The target is the DUF5619 domain-containing protein from Archaeoglobi.

Target sequence: MEELIIEKEVEFEEAERIARKMANEKGSAIFLAYHDPKTGLKYPNVDCCGERTWELYAKTRGGNFRVKIGVIEFIFRID

Starting antibody, heavy variable domain then light, each numbered sequentially from 1: VH: EVQLQQSGAELVRPGALVKLSCKASGFTSTEDVVHWVKQRPEQGLELIGWISPQLGLTIYDPKFQDKASITADTSSNTAYLQLSSLTSEDTAVYYCARIDGDFPLYWGQGTTLTVSS VL: DIKMTQSPSSMSASLGESVTITCKASRDIHNQLSWYQQKPWKSPKTLIYYTSRLADGVPSRFSGSGSGQDYSLTISSLESDDTATYYCLQYFDPYYTFGSGTKLELK

The predicted pose of the binder on its target:
């Protein structure tokens, strides 16, 4: 999976805005998943299948582009 | 063209076990996620769960976690839905549905299960 | 799980009219919403995915819109063949949830 890392400590809302901007510059982007390890916030948040289920779900949906803003991770599908 | 062929109708007694099948053909994607959906006239459409054999991931809706078992045989492009401890509440049409590339679901023709005492 | 509130539950309309069906999600589903048409004794058929993308072979008189929690299906230039039940589905969450359906009858 292609990855873009931005070394910047920002709040989740700002991280999301930056990640969406970067993904949309690559092409038509579909937002699939996020994970903030500092707060434990993640989506999707599934009760089964381990800590990385948010990442596995994104892969089942064709996730092909990861943006990491500081420690906050976002997965998109770029068409 | 893509096609999902489901096994034939089932008439079974309460407490029995049934295994329904869904065979895929014509799909070009290596992602072969298969969804199982239950439909009763007054309950609408409900996801039972789905399987990604490629990623080793199976997801069940909590309502079906103790009722359903979803498996797949990748060599035959066939997914299975096993339902246990059948009751009248399990009488429904069961659909399989599969993604091909982007997220439009392609649906099988459905299998009618009737649980009758 | 994410609840989908679909309305109306049923409607009647005349040939050539335009109708709109709505779905409201209990949280942001990030445009990951699809619409299905189901005729009696048939499996569902995909109309629209990712809010507004037409599935292959679907006439352009079907259109979808929305964002966040609020989504709509519009059917313009209604034809008698459009008599069916329509469902929305959110697939952002792995526990996919459907709307309760809208029965559309043409006069």
């Amino acid at each position: 999976m292609e990855e873009l890392i931005i070394e910047k400590e920002v709040e989740f809302e700002e991280a999301e805005r930056i990640a969406r901007k970067m993904a949309n510059e690559k092409g038509s982007a579909i937002f699939l998943a996020y994970h903030d390890p500092k707060t434990g916030l993640k989506y999707p948040n599934v009760d089964c299948c381990g800590e990385r289920t948010w990442e596995l779900y994104a892969k089942t949906r064709g996730g092909n582009f990861r943006v990491k803003i500081g420690v906050i991770e976002f997965i998109f599908r770029i068409d | 063209e893509v096609q999902l062929q489901q096994s034939g109708a089932e008439l079974v007694r309460p407490g029995a076990l049934v295994k329904l099948s869904c065979k895929a053909s014509g799909f070009t994607s290596t992602e072969d996620v298969v969804h199982w959906v239950k439909q009763r006239p007054e309950q609408g459409l409900e996801l039972i769960g789905w399987i990604s054999p490629q990623l080793g991931l199976t997801i069940y809706d909590p309502k079906f976690q103790d009722k359903a078992s979803i498996t797949a045989d990748t060599s035959s492009n066939t997914a299975y839905l096993q339902l246990s401890s059948l009751t009248s509440e399990d009488t429904a049409v069961y659909y399989c549905a599969r993604i091909d590339g982007d997220f439009p679901l392609y649906w099988g023709q459905g299998t009618t299960l009737t649980v009758s005492s | 799980d994410i609840k989908m509130t679909q309305s109306p539950s049923s409607m009647s309309a005349s040939l050539g009219e335009s109708v709109t069906i709505t779905c409201k999600a209990s949280r942001d589903i990030h445009n990951q919403l699809s619409w299905y048409q189901q005729k009696p004794w048939k499996s569902p058929k995909t109309l629209i995915y990712y809010t507004s993308r037409l599935a292959d072979g679907v006439p352009s008189r079907f259109s979808g819109s929305g964002s966040g929690q609020d989504y709509s299906l519009t059917i313009s230039s209604l034809e008698s063949d459009d008599t069916a039940t329509y469902y929305c589905l959110q697939y952002f969450d792995p526990y996919y949830t459907f709307g309760s359906g809208t029965k559309l009858e043409l006069k």

Structures and binding outcomes alike are computed, not measured: whether a mutation strengthens, weakens or preserves binding is a model's judgement.

## Step 1: heavy L55F with light Y91R, D93T and Y95L

Do heavy L55F and light Y91R, D93T and Y95L together disrupt the antibody's association with the target?

Yes, the predicted association is severely disrupted, and the baseline stays as it was. In the baseline, heavy Leu55 lies against the target's Lys59 and Thr60. Light Tyr91 covers Arg61 and makes backbone hydrogen bonds to Tyr57 and Arg61, Asp93 hydrogen-bonds to Tyr43, and Tyr95 rests on Val46. The variant's placement is too uncertain to list new contacts. One likely problem is charge, since Arg91 would bring a second positive group towards the target's Arg61. The four mutations cannot be judged separately.

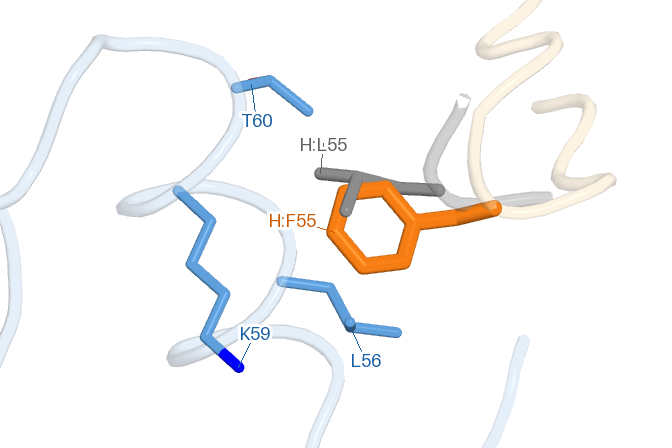
Close-up of heavy L55F, laid onto the earlier design's pose, with the target's Leu56, Lys59 and Thr60; the old side chain is gray, the new one orange and the target blue. These views use one predicted model apiece and draw its polar contacts as dashes; only those that persist from model to model count as bonds in the text.

## Step 2: heavy L57I with light P94I

Is the interaction with the target likely to be reinforced by heavy L57I and light P94I?

No, it is predicted to be strongly undermined, and the baseline is kept. Heavy Leu57 sits against the target's Cys49 and Leu56, while light Pro94 nestles among Pro44, Val46 and Tyr57. Both replacements are apolar, as the originals were, so polarity does not account for the fall. The model gives no reliable placement for the pair, and the contacts leave the result unexplained.

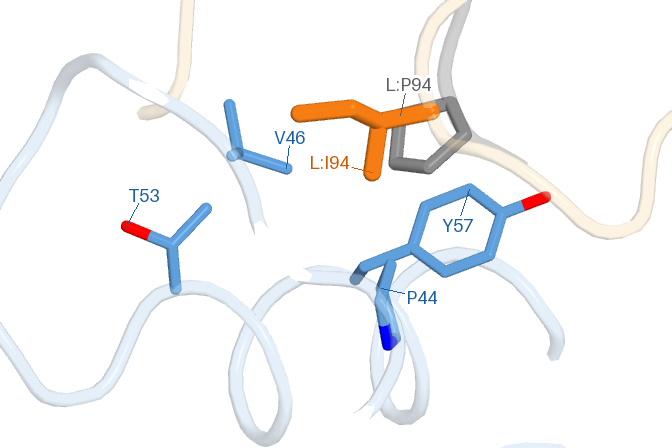
Close-up of light P94I, laid onto the earlier design's pose, with the target's Pro44, Val46, Thr53 and Tyr57.

## Step 3: light Y50V

For a report, a short answer is needed: what is the expected effect of light Y50V on binding?

Expected to have next to no effect, so the baseline is unchanged. Light Tyr50 rests against the target's Ile30, and Val50 does the same. The likely reason is that Ile30 asks only for an apolar neighbour, which the smaller valine still supplies.

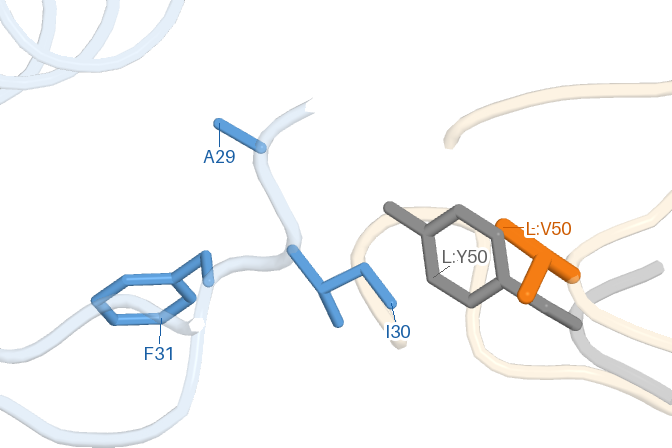
Close-up of light Y50V, with the target's Ala29, Ile30 and Phe31.

## Step 4: heavy W50Y with light Y96L

Do heavy W50Y and light Y96L disrupt the association with the target?

Yes, the association is predicted to be weaker, and the baseline stands. Heavy Trp50 covers the target's Tyr57 and Thr60, and light Tyr96 also leans on Tyr57. Where the new side chains settle is unclear. Tyrosine and leucine are each smaller than what they replace, so the two probably cover less of Tyr57, but this step cannot say which matters more.

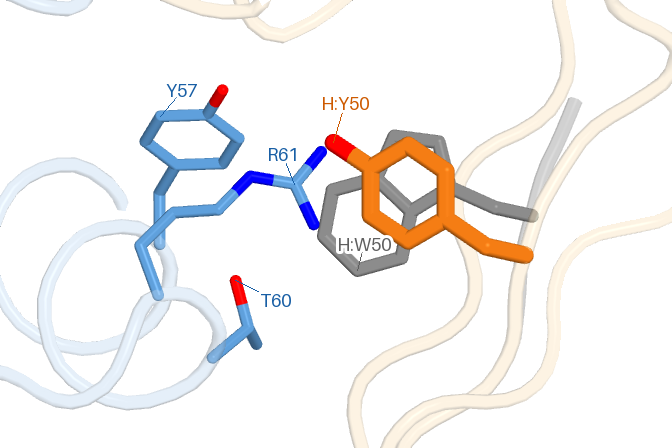
Close-up of heavy W50Y, with the target's Tyr57, Thr60 and Arg61.

## Step 5: heavy G101D with light F92Y

Is the interaction likely to be reinforced by heavy G101D and light F92Y?

No, the prediction is a large loss, and the baseline remains. Heavy Gly101 only grazes the target's Arg77. Light Phe92 sits against Phe31 and Tyr43, and its backbone hydrogen-bonds to Tyr57. Charge is no obvious culprit, because Asp101 would bring a negative group near a positive arginine. The hydroxyl that Tyr92 adds beside Phe31 may be unwelcome, but the modelled placement is too unsure to confirm it.

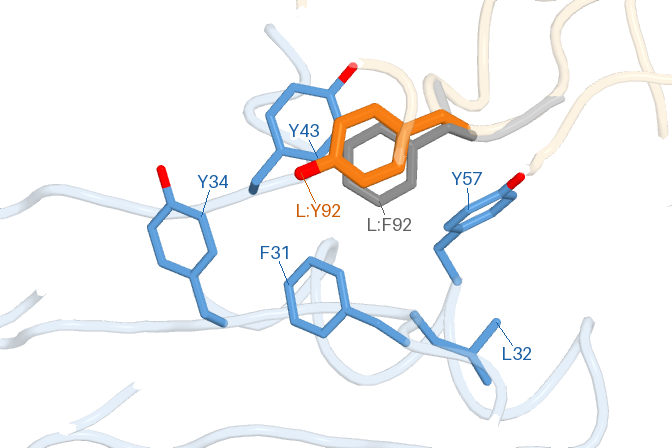
Close-up of light F92Y, laid onto the earlier design's pose, with the target's Phe31, Leu32, Tyr34, Tyr43 and Tyr57.

## Step 6: heavy W50Y and I59K with light Y50L and Y95K

What is the expected effect on binding of heavy W50Y and I59K combined with light Y50L and Y95K?

Expected to diminish binding, so the baseline is retained. The antibody settles in a different pose. Heavy Tyr50 leaves the target's Tyr57 and Thr60 for Val46, and hydrogen-bonds to the backbone of Asp47. Heavy Lys59, replacing an isoleucine that made only light contact, now lies against Asp47. Light Leu50 moves from Ile30 to Phe12 and Leu41, and Lys95 loses the hold that Tyr95 had on Val46. The new contacts around Asp47 apparently do not repay those given up.

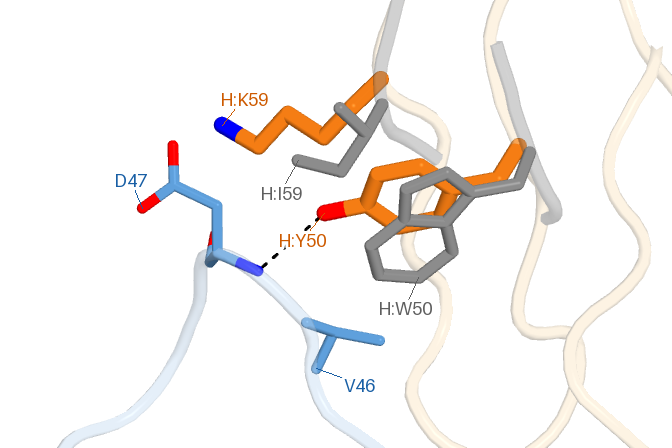
Close-up of heavy W50Y and I59K, with the old antibody laid onto the new pose and the target's Val46 and Asp47.

## Step 7: heavy D102Y and F103N with light Y91S and Y95D

Do heavy D102Y and F103N, with light Y91S and Y95D, disrupt binding to the target?

Yes, the predicted disruption is large, and the baseline does not change. Heavy Asp102 forms a salt bridge with the target's Arg77, whereas Phe103 has no lasting contact. Light Tyr91 serves Arg61 and Tyr57, and Tyr95 serves Val46. No dependable placement emerges for the variant. Tyrosine carries no negative charge to pair with Arg77, which probably costs something, though the step does not isolate it.

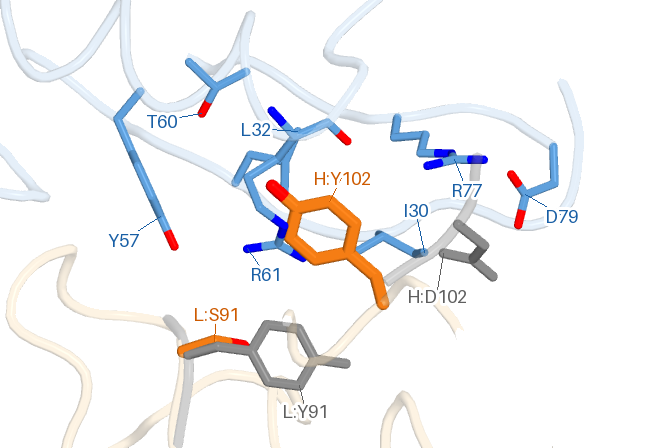
Close-up of heavy D102Y and light Y91S, laid onto the earlier design's pose, with the target's Ile30, Leu32, Tyr57, Thr60, Arg61, Arg77 and Asp79.

## Step 8: heavy L57M with light D93G

Is the interaction with the target likely to be reinforced by heavy L57M and light D93G?

Yes, by a large margin in the prediction, and this pair becomes the new baseline. Heavy Leu57 touched the target's Cys49 and Leu56; Met57 keeps Leu56 and adds Tyr57 and Thr60. Light Asp93 gives up its contacts with Tyr43, while Gly93 makes a backbone hydrogen bond to Tyr57, where those from light Tyr91 and Phe92 are lost. Heavy Ser52 now meets Thr60, and Phe103 meets Arg61. The longer, apolar methionine plausibly helps by reaching more of the surface, but the pair shares the credit.

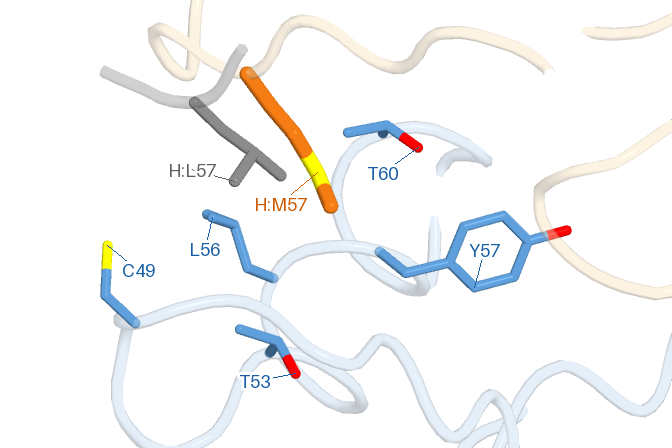
Close-up of heavy L57M, with the target's Cys49, Thr53, Leu56, Tyr57 and Thr60.

## Step 9: heavy S52N and D102N with light H30R and P94L

What effect on binding is expected from heavy S52N and D102N together with light H30R and P94L?

Expected to diminish it greatly, so the baseline from step 8 stays. There, heavy Ser52 touches the target's Thr60, and Asp102 pairs with Arg77 despite lying near the like-charged Asp79. Light His30 rests on Phe31, and Pro94 on Pro44, Val46 and Tyr57. The variant has no trustworthy placement. Asparagine is neutral, so losing the salt bridge to Arg77 is one likely cost among four mutations.

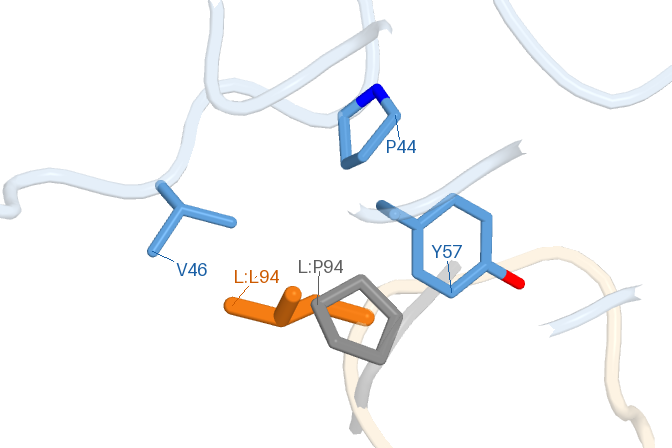
Close-up of light P94L, laid onto the earlier design's pose, with the target's Pro44, Val46 and Tyr57.

## Step 10: heavy L55S and I59A with light G93S and Y95H

Do heavy L55S and I59A, with light G93S and Y95H, disrupt the association?

Yes, a severe disruption is predicted, and the baseline holds. Heavy Leu55 lies over the target's Leu56, Lys59 and Thr60, and Ile59 against Val46. Light Gly93 contributes its backbone hydrogen bond to Tyr57, and Tyr95 meets Val46 only lightly. The new arrangement cannot be read with confidence. Serine and alanine are small and offer little apolar surface, which probably weakens the heavy chain's grip.

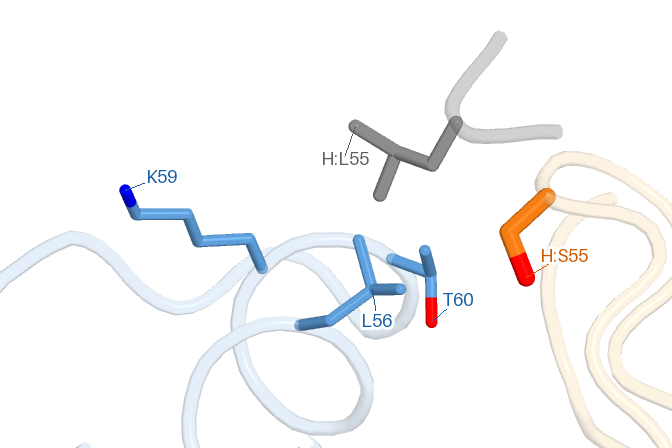
Close-up of heavy L55S, with the target's Leu56, Lys59 and Thr60.

## Step 11: heavy L55F

Is the interaction likely to be reinforced by heavy L55F alone?

Yes, it is predicted to be stronger, and Phe55 joins the baseline. Phe55 meets the same three target residues as Leu55 did: Leu56, Lys59 and Thr60. Its larger aromatic ring probably covers them more fully. Because the mutation stands alone here, the gain is its own, and the heavy loss in step 1 more likely came from its light-chain companions.

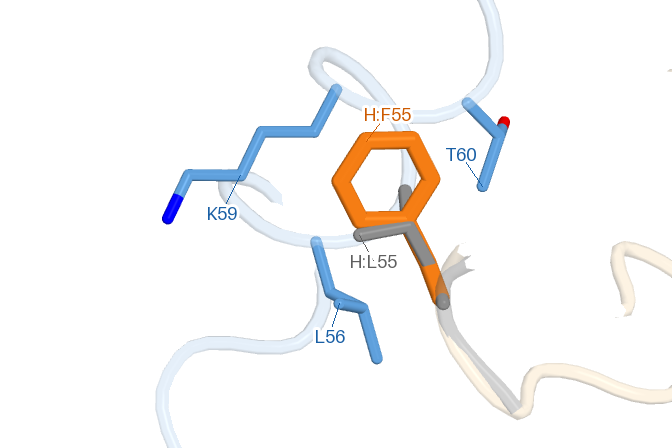
Close-up of heavy L55F, with the target's Leu56, Lys59 and Thr60.

## Step 12: heavy T58I

A brief answer, please: what is the expected effect of heavy T58I on binding?

Expected to have essentially none, and the baseline keeps Thr58. Threonine comes only marginally close to the target's Cys48 and Cys49, and isoleucine does likewise. A side chain this far out at the edge probably has little to gain or lose.

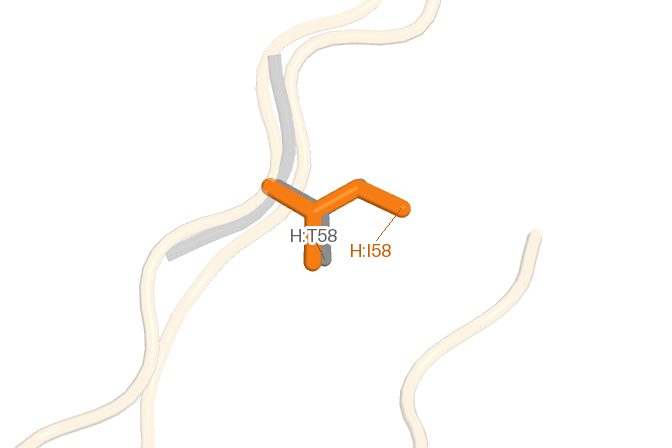
Close-up of heavy T58I, where no target residue is close enough to be drawn.

## Step 13: light Y91F

Does light Y91F disrupt the antibody's association with the target?

Yes, severely, according to the prediction, so Tyr91 stays in the baseline. The backbone hydrogen bond from residue 91 to the target's Arg61 survives, but the side chain no longer lies against that arginine. Elsewhere, heavy Asp102 loses its salt bridge with Arg61 and its contact with Arg77, and light Phe92 loses a backbone hydrogen bond to Tyr43. Only a hydroxyl has been removed, which suggests that this polar group matters, though the contacts do not show how.

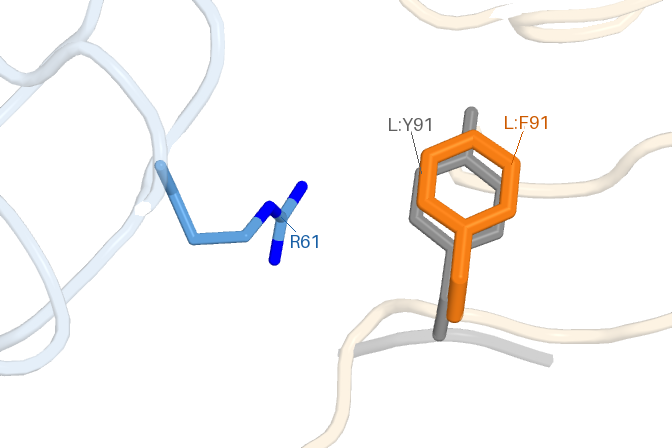
Close-up of light Y91F, with the target's Arg61.

## Step 14: heavy G56T with light Y91F, F92P and Y95R

Is the interaction likely to be reinforced by heavy G56T with light Y91F, F92P and Y95R?

No, it is predicted to be badly undermined, and the baseline is kept. Heavy Thr56 loses the slight contact Gly56 had with the target's Cys49. Light Phe91 hardly meets Arg61, Pro92 trades Tyr43 for Ile30, and Arg95 stays against Val46. Heavy His35 gains a hydrogen bond to Arg61, yet heavy Asp102 and light Gln32 both lose their bonds to it. Y91F alone was already very costly against this baseline, so it may explain much of the fall.

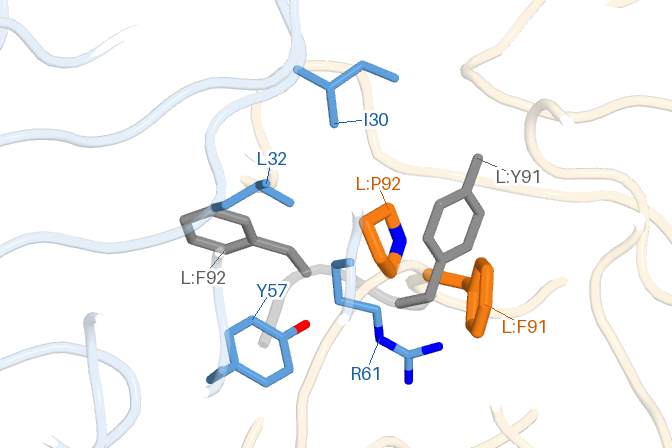
Close-up of light F92P and Y91F, with the old antibody laid onto the new pose and the target's Ile30, Leu32, Tyr57 and Arg61.

## Step 15: heavy F55D with light P94L

What is the expected effect of heavy F55D and light P94L on binding?

Expected to diminish it greatly, leaving the baseline in place. Heavy Phe55 covers the target's Leu56, Lys59 and Thr60, and light Pro94 fits against Pro44, Val46 and Tyr57. The variant's own contacts are not dependable. Asp55 might attract Lys59, but a small charged group is a poor partner for Leu56, which is one plausible reason. The share due to P94L is unknown.

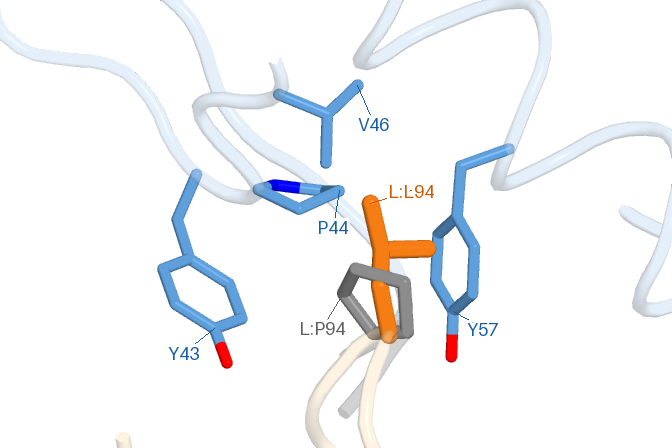
Close-up of light P94L, laid onto the earlier design's pose, with the target's Tyr43, Pro44, Val46 and Tyr57.

## Step 16: heavy T58I and I99H with light H30Y and Y96L

Do heavy T58I and I99H, with light H30Y and Y96L, disrupt the association?

No, the association is predicted to improve, and all four mutations enter the baseline. Light His30 hydrogen-bonded to the target's Arg20 and lay on Phe31; Tyr30 hydrogen-bonds to Glu16 instead and lies against Glu16, Arg20 and Phe31. Heavy residues 58 and 99 stay marginal, and light residue 96 has no lasting contact before or after. Heavy Val33 gains Thr60 and the Gly101 backbone gains Arg77, while light Arg53 loses its salt bridge with Asp79. Tyr30's larger aromatic surface is a likely contributor, but it was not tested alone.

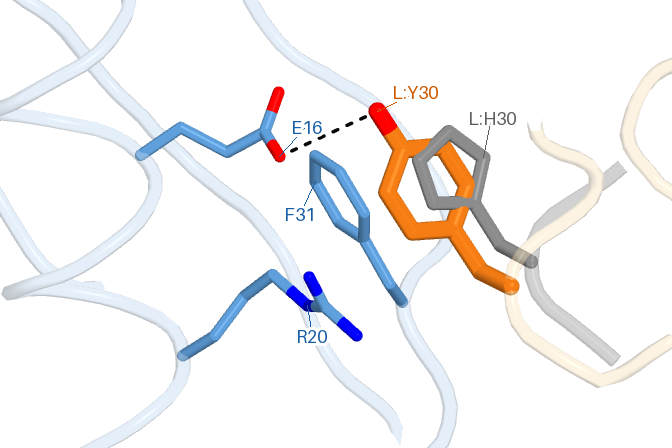
Close-up of light H30Y, with the target's Glu16, Arg20 and Phe31.

## Step 17: heavy I58T

Is the interaction likely to be reinforced by heavy I58T, which restores the original threonine?

No, it is likely left as it is, and the baseline keeps Ile58. Either residue comes only marginally near the target's Cys48 and Cys49. This matches step 12: swapping the two makes no appreciable predicted difference in either direction.

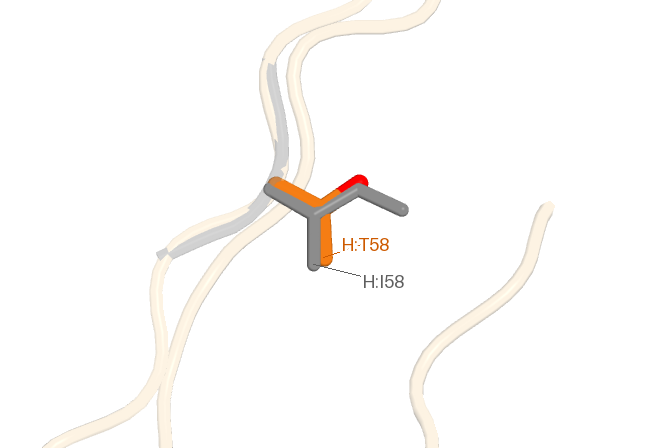
Close-up of heavy I58T, where no target residue is close enough to be drawn.

## The final design

The best design is the baseline from step 16. It carries heavy L55F, L57M, T58I and I99H with light H30Y, D93G and Y96L, and is predicted to bind far better than the start.

Final antibody, heavy variable domain then light: VH: EVQLQQSGAELVRPGALVKLSCKASGFTSTEDVVHWVKQRPEQGLELIGWISPQFGMIIYDPKFQDKASITADTSSNTAYLQLSSLTSEDTAVYYCARHDGDFPLYWGQGTTLTVSS VL: DIKMTQSPSSMSASLGESVTITCKASRDIYNQLSWYQQKPWKSPKTLIYYTSRLADGVPSRFSGSGSGQDYSLTISSLESDDTATYYCLQYFGPYLTFGSGTKLELK

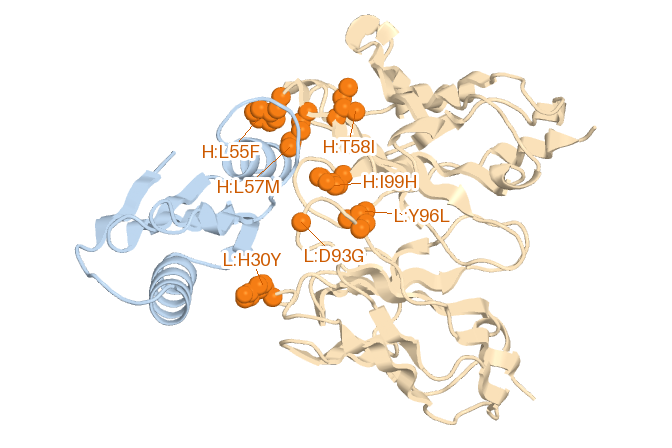
The whole final complex, with the target pale blue, the antibody pale orange and the side chains that differ from the start shown as orange spheres.

## What this target wants from a binder

The predictions favor a broad apolar and aromatic heavy-chain surface over the target's Leu56, Tyr57 and Thr60. Phe55 is the best-supported choice, having been tested alone. Met57 looks favorable, though it arrived with light D93G. Trp50 seems worth keeping, since tyrosine appeared only in weaker combinations.

Around the target's Arg61 and Arg77, they favor a negative charge at heavy 102 and a tyrosine at light 91. Even phenylalanine at light 91 is very costly by itself. Adding positive charge here looks unwise, though Y91R was tried only in company.

On the light chain, Tyr30 suits the patch formed by Glu16, Arg20 and Phe31, Gly93 offers its backbone to Tyr57, and Phe92, Pro94 and Tyr95 are best left alone. Every replacement at those last three positions came in a losing combination, so none is condemned individually.

Some positions are forgiving. Heavy 58 accepts threonine or isoleucine, and light 50 accepted valine in the starting design. Changes there are unlikely to repay the effort; the central contacts deserve it more.